Student: The target is KH homology domain-containing protein 1B from Murinae: MSDLRRKGWWNVPDYFYSPLVFDMEEDQEDYIFGPDDEYLHTLEVHSNTLIQLERWFSPTGQTRVTVVGPLKARLWVMDMIRKVGSKNTLDKIKGKLMLLHIRSHPLTDQDLQIHLISGSSCWFPD

The starting nanobody, numbered sequentially, is: DVQLVESGGGLVQAGGSLRLSCAASGFTARVLYMYWGRQAPGKGREWVSGINGITGDIAYASSVKGRFTISRDNAKNTLYLQMNNLKPEDTALYYCVKKVLPPSGYPVGRSKAEYWGQGTQVTVSS

Here is the predicted structure of the unmutated complex.
Amino acid sequence: MSDLRRKGWWNVPDYFYSPLVFDMEEDQEDYIFGPDDEYLHTLEVHSNTLIQLERWFSPTGQTRVTVVGPLKARLWVMDMIRKVGSKNTLDKIKGKLMLLHIRSHPLTDQDLQIHLISGSSCWFPD
Amino acid sequence: DVQLVESGGGLVQAGGSLRLSCAASGFTARVLYMYWGRQAPGKGREWVSGINGITGDIAYASSVKGRFTISRDNAKNTLYLQMNNLKPEDTALYYCVKKVLPPSGYPVGRSKAEYWGQGTQVTVSS
């Protein structure tokens, strides 16, 4: 993460070939990104990702989300969004805490590593 | 700077067809979105169809699905809209939009740049 920030992660072509694509409810968009997506740039800068939000493809009131960036960063962003929208109370609390953190502070390598180990069914074993 | 110029509009009878083109010129950055919108007299802007520049996914507004086809020719840096079975309610000024990531990349104020064409008039008579 830190090395890619110094070298400009957006100059790494492979990240643009491996986007994460998923949907979220439109009302979660306002909560996470603020009215008119006013916090979108801050979340992008703090996570070292590019985030695209597309409302033009949803008959059900959902927003299509595309996330580009270093693997750990884009997974962290997706996990935060999914947790904020979760029906599970503990996941929702964790998601809201992740949101409060990233709104205020850039993610560190420690933040990314701890999250992947402790709370994910990703490719690292529990 | 990127310049977008639409062409192919005109007067057509209901049931007819038109093919719109949007030629881009100038310096080209990484394209994040490209789409057609339209604005009928006295109405707001309506998104018609778009291509996600990262994923390649295509989407259509429900009012045009099955009748309109969006495509692109990367070698000519041109976006197309094939409009079949035109109806009087399709009468509008049609414009293309490209959203790009500037070459300086991250971090950028607003992170993305948006370019608009002037539009081409489509008028469908009954």
């Amino acid at each position: 993460m830190s090395d890619l920030r110094r070298k400009g992660w957006w100059n790494v072509p492979d990240y643009f070939y491996s986007p994460l694509v998923f949907d979220m409810e439109e009302d979660q968009e306002d909560y996470i990104f603020g009215p008119d997506d006013e916090y979108l740039h801050t979340l992008e800068v703090h996570s070292n990702t590019l985030i695209q939000l597309e409302r033009w493809f949803s008959p059900t009131g959902q927003t299509r989300v595309t996330v580009v960036g270093p693997l750990k960063a884009r997974l962290w962003v997706m996990d935060m969004i999914r947790k904020v929208g979760s029906k599970n109370t503990l996941d929702k609390i964790k998601g809201k805490l992740m949101l409060l953190h990233i709104r205020s502070h850039p993610l560190t390598d420690q933040d990314l590593q701890i999250h992947l180990i402790s709370g994910s069914s990703c490719w690292f074993p529990d | 700077d990127v310049q977008l110029v639409e062409s192919g509009g005109g007067l057509v009878q209901a049931g007819g067809s038109l093919r719109l083109s949007c030629a881009a010129s100038g310096f080209t950055a990484r394209v994040l979105y490209m789409y057609w919108g339209r604005q009928a007299p006295g109405k707001g802007r309506e998104w018609v169809s778009g291509i996600n520049g990262i994923t390649g996914d295509i989407a259509y507004a429900s009012s045009v699905k099955g009748r309109f086809t969006i495509s692109r020719d990367n070698a000519k840096n041109t976006l197309y809209l094939q409009m079949n079975n035109l109806k009087p309610e399709d009468t509008a000024l049609y414009y293309c939009v490209k959203k790009v990531l500037p070459p300086s990349g991250y971090p950028v104020g607003r992170s993305k740049a948006e370019y608009w064409g002037q539009g081409t008039q489509v008028t469908v008579s009954s």

Tutor: All structures and outcomes here are computed by a structural model, so they are plausible but untested.

Student: What happens with the binder replacements L to F at position 101, V to T at 108 and R to S at 110?

Tutor: This mutant ranks lower than the start. All three sit in CDR3. F101 keeps leucine's contacts with target F16 and L50 and also reaches W10. T108 loses a faint contact with target H41, while S110 keeps one. These contacts don't explain the drop.

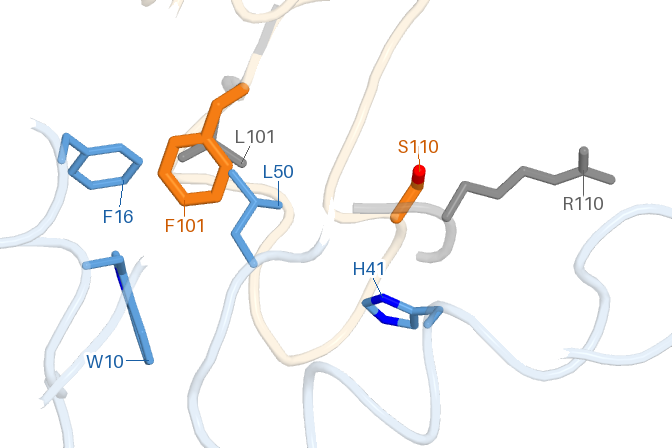
L to F at 101 and R to S at 110 near target W10, F16, H41 and L50, with old side chains gray, new ones orange and the target blue. The close-ups each come from a single predicted structure, whose polar contacts are dashed; some don't hold up in repeat predictions, and the text doesn't count them.

Student: And R to I at position 30, with L to F at 101?

Tutor: Predicted binding is essentially unchanged, so the start stays. In CDR1, I30 lies against target F16 as arginine did, and F101 again reaches W10. Binder L32 gains target Q52 and binder Y106 hydrogen-bonds to the target's E44 backbone, but binder I54 loses target V68.

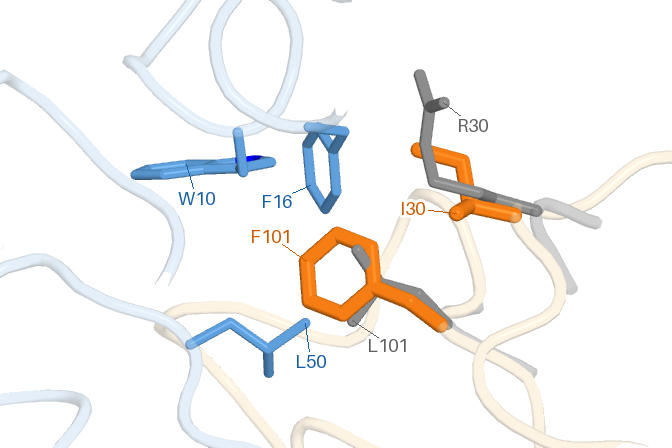
R to I at 30 and L to F at 101, with target W10, F16 and L50.

Student: What about N to T at position 52 and G to P at 105?

Tutor: It ranks far worse, with no reliable binding arrangement. N52 in CDR2 hydrogen-bonded to target strand residues E54 and T66, which shorter threonine may not reach. G105 only grazed target W10, but proline could constrain CDR3.

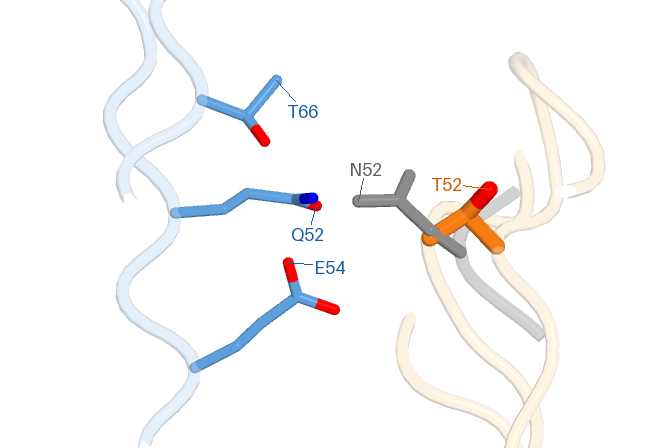
N to T at 52, overlaid on the earlier pose, with target Q52, E54 and T66.

Student: Suppose it's N to S at position 52, with Y to G at 106?

Tutor: Predicted binding is greatly reduced, and the model cannot settle on a complex. Serine also lacks asparagine's reach, while glycine removes a CDR3 ring that rested on target W9 and W10. Either loss could matter.

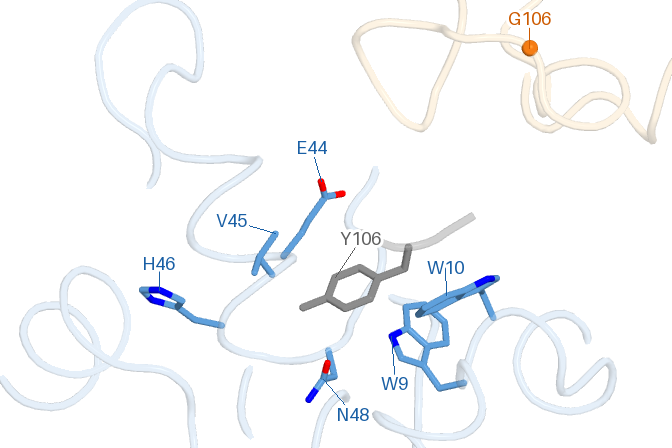
Y to G at 106, overlaid on the earlier pose, with target W9, W10 and E44.

Student: How about L to R at position 32, S to G at 104 and R to W at 110?

Tutor: That falls far behind in the prediction, without a dependable pose. L32 in CDR1 lay against target L50, a greasy surface that probably disfavors a charge. S104 had no lasting contact and R110 only brushed target H41, though their replacements could contribute.

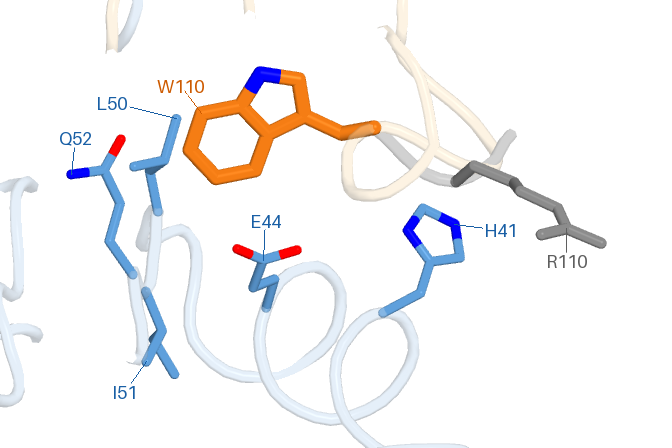
R to W at 110, overlaid on the earlier pose, with target H41, E44 and L50.

Student: What of V to T at position 108 and S to R at 111?

Tutor: It ranks higher and becomes the best design so far. In CDR3, S111 hydrogen-bonded to target E44, whereas the longer R111 lies against H41 on the same helix. Binder P107 gains a backbone hydrogen bond to that histidine, and T108 loses valine's faint contact with it. A better seat on this helix may explain the gain, though neither replacement is tested alone.

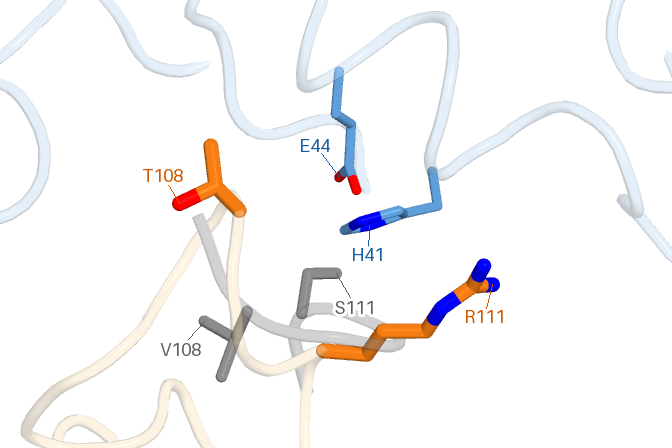
S to R at 111 and V to T at 108, with target H41 and E44.

Student: With those carried forward, what do R to I at position 30 and L to F at 101 do?

Tutor: Now the pair is expected to hurt badly. As before, I30 touches target F16, F101 adds W10, and binder I54 loses target V68. The earlier compensating contacts aren't gained, but that hardly explains so large a fall. A replacement's effect can depend on the surrounding sequence.

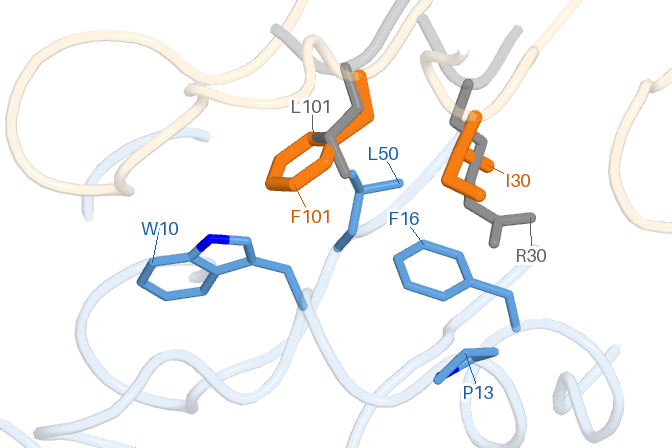
R to I at 30 and L to F at 101, with target W10, P13, F16 and L50.

Student: And G to F at position 50, with K to M at 112?

Tutor: This ranks much lower, with no convincing complex. K112 in CDR3 formed a salt bridge with target E44, lay against L50 and hydrogen-bonded to the I51 backbone. Methionine can replace only the greasy contact. In CDR2, G50 skimmed target W56 and F57, where a ring may not fit.

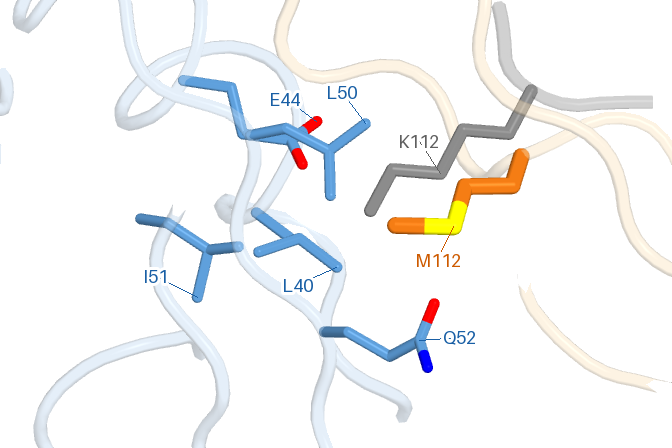
K to M at 112, overlaid on the earlier pose, with target E44, L50 and I51.

Student: What about Y to T at position 33, L to F at 101 and P to Y at 107?

Tutor: Predicted binding is improved, making this the best design so far. In CDR1, Y33 leaned on target W56, while T33 hydrogen-bonds to Q52 and E54, suiting that polar strand. F101 adds target W10 to F16 and L50. Y107 gives up proline's contacts with target W10, V45 and H41. Binder R110 takes over from Y106 against target W10, and binder I54 loses target T66. The new hydrogen bonds may help, but the credit belongs to the combination.

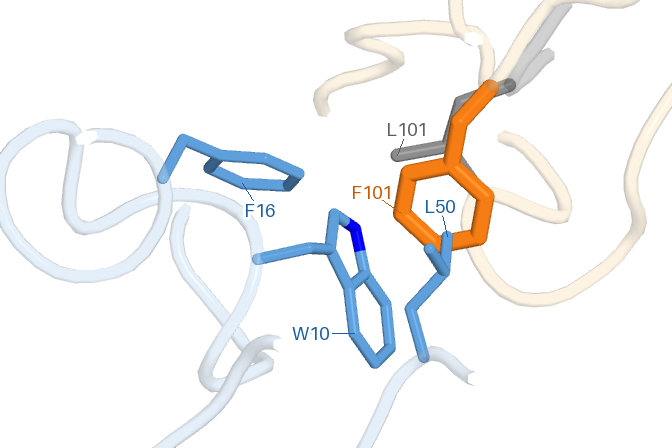
L to F at 101, with target W10, F16 and L50.

Student: Keeping those three, what follows from A to P at position 59 and F to K at 101?

Tutor: The mutant ranks far worse and has no trustworthy pose. Lysine brings a charge to the hydrophobic patch of target W10, F16 and L50 that F101 covered. A59 in CDR2 nestled against target W56 and F57, and proline may distort the backbone there.

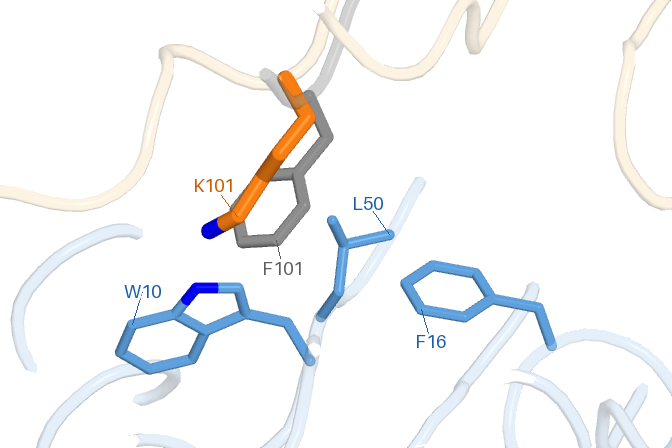
F to K at 101, overlaid on the earlier pose, with target W10, F16 and L50.

Student: And R to M at position 30, with A to G at 59?

Tutor: It comes out far behind in the prediction. M30 loses arginine's hold on target F16, and G59, lacking alanine's methyl, only grazes target W56 and F57. Binder N52 and I54 pick up target T66, while I54 loses V68. Thinner packing on the aromatic residues is a plausible cause.

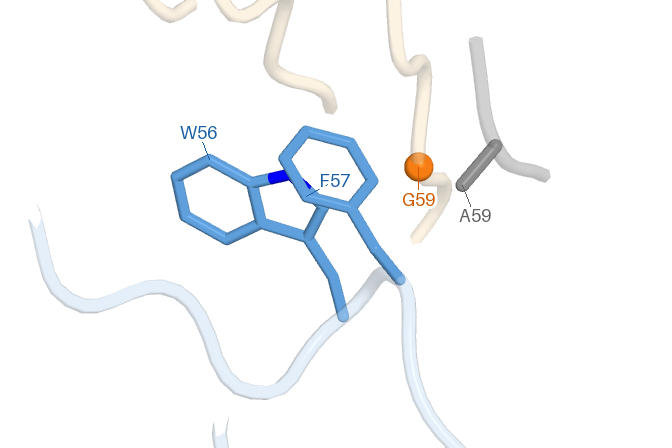
A to G at 59, with target W56 and F57.

Student: What about D to V at position 57, A to L at 59 and K to V at 112?

Tutor: Predicted binding is sharply reduced, and the placement is uncertain. D57 in CDR2 touched target F57 and paired with R64, while K112 paired with target E44. Valines can form neither salt bridge, and L59 may crowd alanine's spot beside target W56 and F57.

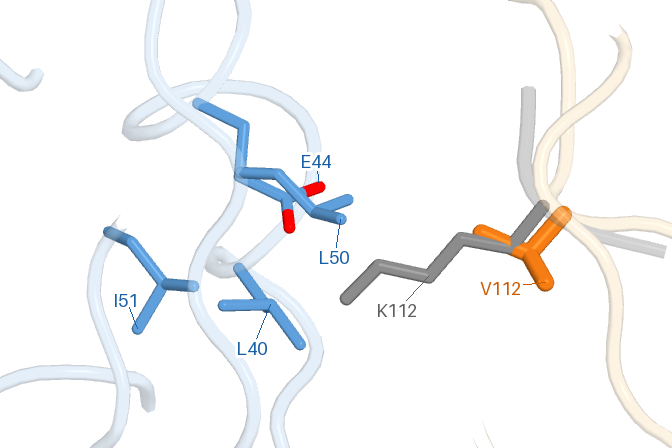
K to V at 112, with target L40, E44, L50 and I51.

Student: How do N to T at position 52, G to E at 105 and R to M at 110 fare?

Tutor: They rank much worse, leaving no credible pose. In the best design so far, N52 hydrogen-bonds to target Q52 and E54, R110 rests on target W10, and G105 has no stable contact. Every mutant shortening N52 fares poorly, which suggests its amide matters, although each carries other replacements.

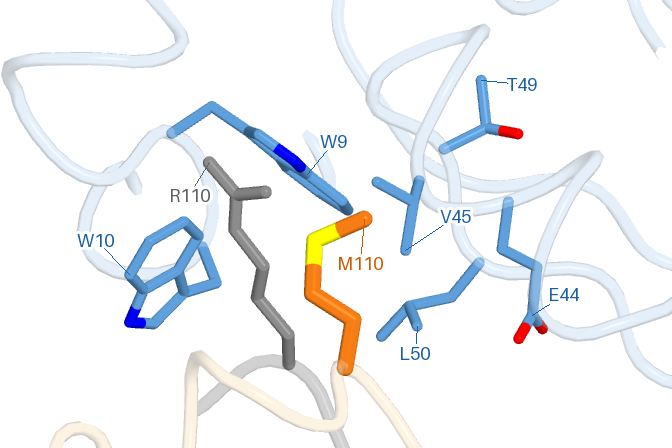
R to M at 110, with target W9, W10, E44 and V45.

Student: And L to P at position 32, with Y to G at 106?

Tutor: These are expected to hurt greatly, and no clear complex emerges. L32 touches target L50 and hydrogen-bonds through its backbone to Q52. Proline lacks a backbone NH and could bend CDR1. Y106 no longer holds the target steadily, but may support its own loop.

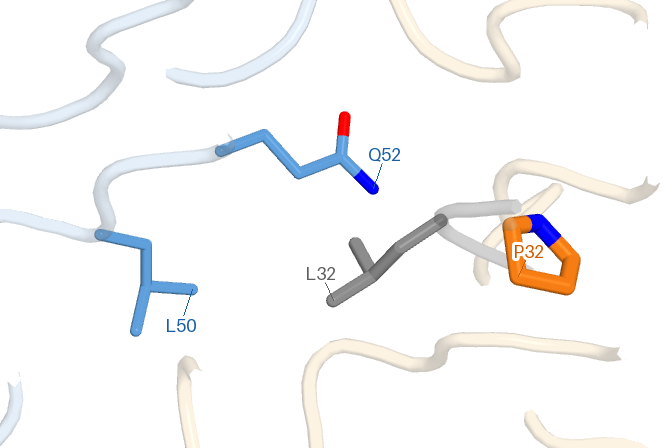
L to P at 32, with target L50 and Q52.

Student: What about T to Y at position 33, with Y to G at 106?

Tutor: It ranks far lower, and the binder shifts. Y33 lies against target Q52, E54 and W56 without threonine's hydrogen bonds. Binder L32 loses its bond to target Q52, and binder D57 loses target F57 and R64. That suggests a small hydroxyl side chain fits better, but G106, which like Y106 makes no steady contact, may share the blame.

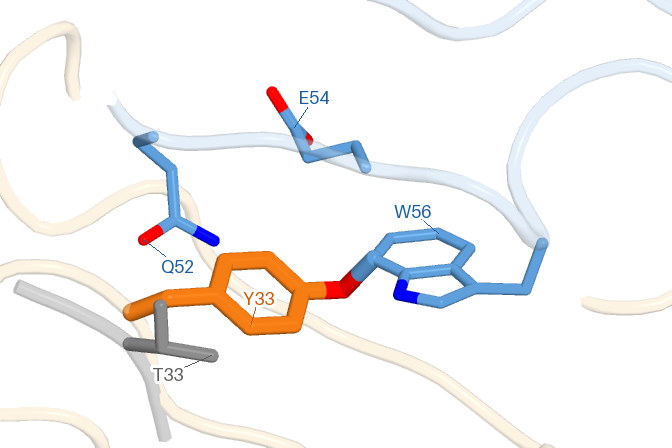
T to Y at 33, with target Q52, E54 and W56.

Student: And R to K at position 30, T to V at 33 and I to L at 51?

Tutor: This mutant is far behind in the prediction, with no settled pose. Valine has threonine's shape without the hydroxyl that bonded to target Q52 and E54. Lysine lacks arginine's flat tip, which may suit target F16. Binder I51 in CDR2 only skimmed target W56.

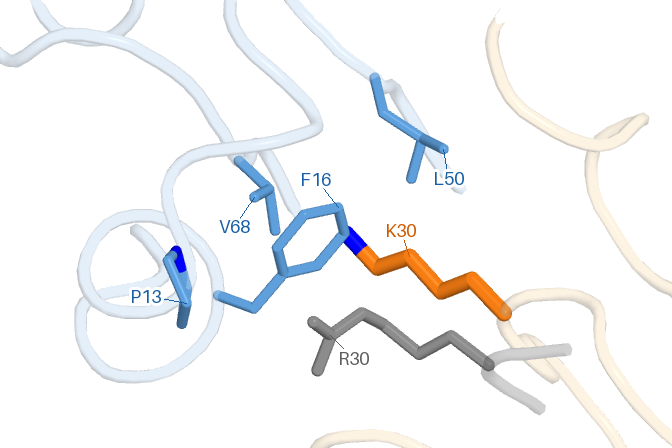
R to K at 30, overlaid on the earlier pose, with target P13, F16 and L50.

Student: What about G to L at position 50 and D to W at 57?

Tutor: It ranks much worse. Binder L50 presses on target W56, which glycine merely brushed, and W57 touches target V21, F57 and R64. Aspartate's salt bridge to R64 is gone, though, and the extra bulk apparently doesn't compensate.

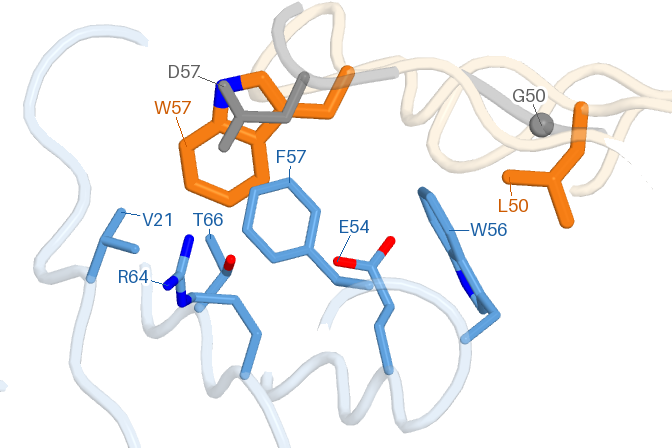
G to L at 50 and D to W at 57, with target V21, W56, F57 and R64.

Student: Which design is best overall?

Tutor: The one carrying T33, F101, Y107, T108 and R111. It ranks far better than the start, with a confidently predicted interface: DVQLVESGGGLVQAGGSLRLSCAASGFTARVLTMYWGRQAPGKGREWVSGINGITGDIAYASSVKGRFTISRDNAKNTLYLQMNNLKPEDTALYYCVKKVFPPSGYYTGRRKAEYWGQGTQVTVSS

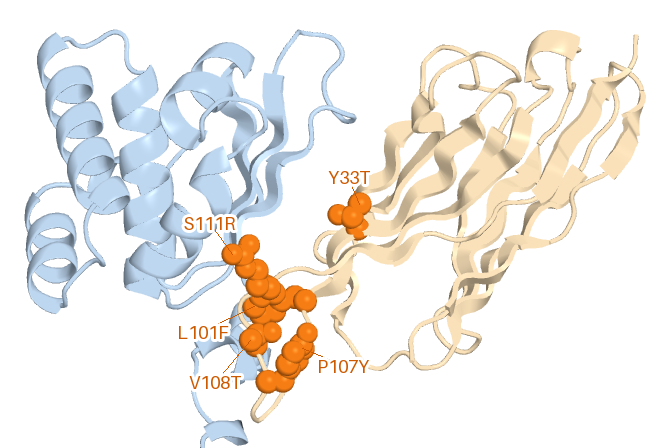
The whole final complex, target pale blue and binder pale orange, with side chains that differ from the start as orange spheres.

Student: So what does this target want from a binder?

Tutor: The predictions favor hydrogen-bonding side chains, T33 and N52, facing target Q52 and E54, with two salt bridges: binder D57 to target R64, and binder K112 to target E44.

They also favor covering the target's hydrophobic patches. Binder R30, L32, F101 and R110 share target W10, F16 and L50, binder I54 meets target P19 and V68, and binder W47 and the small A59 sit against target W56. Binder R111 adds contact with target H41.

They disfavor mutants that remove those polar partners, put charge at binder positions 32 or 101, add bulk at 50 or 59, or strip 106 to glycine. Since replacements always came in groups, these single-position lessons remain inferences.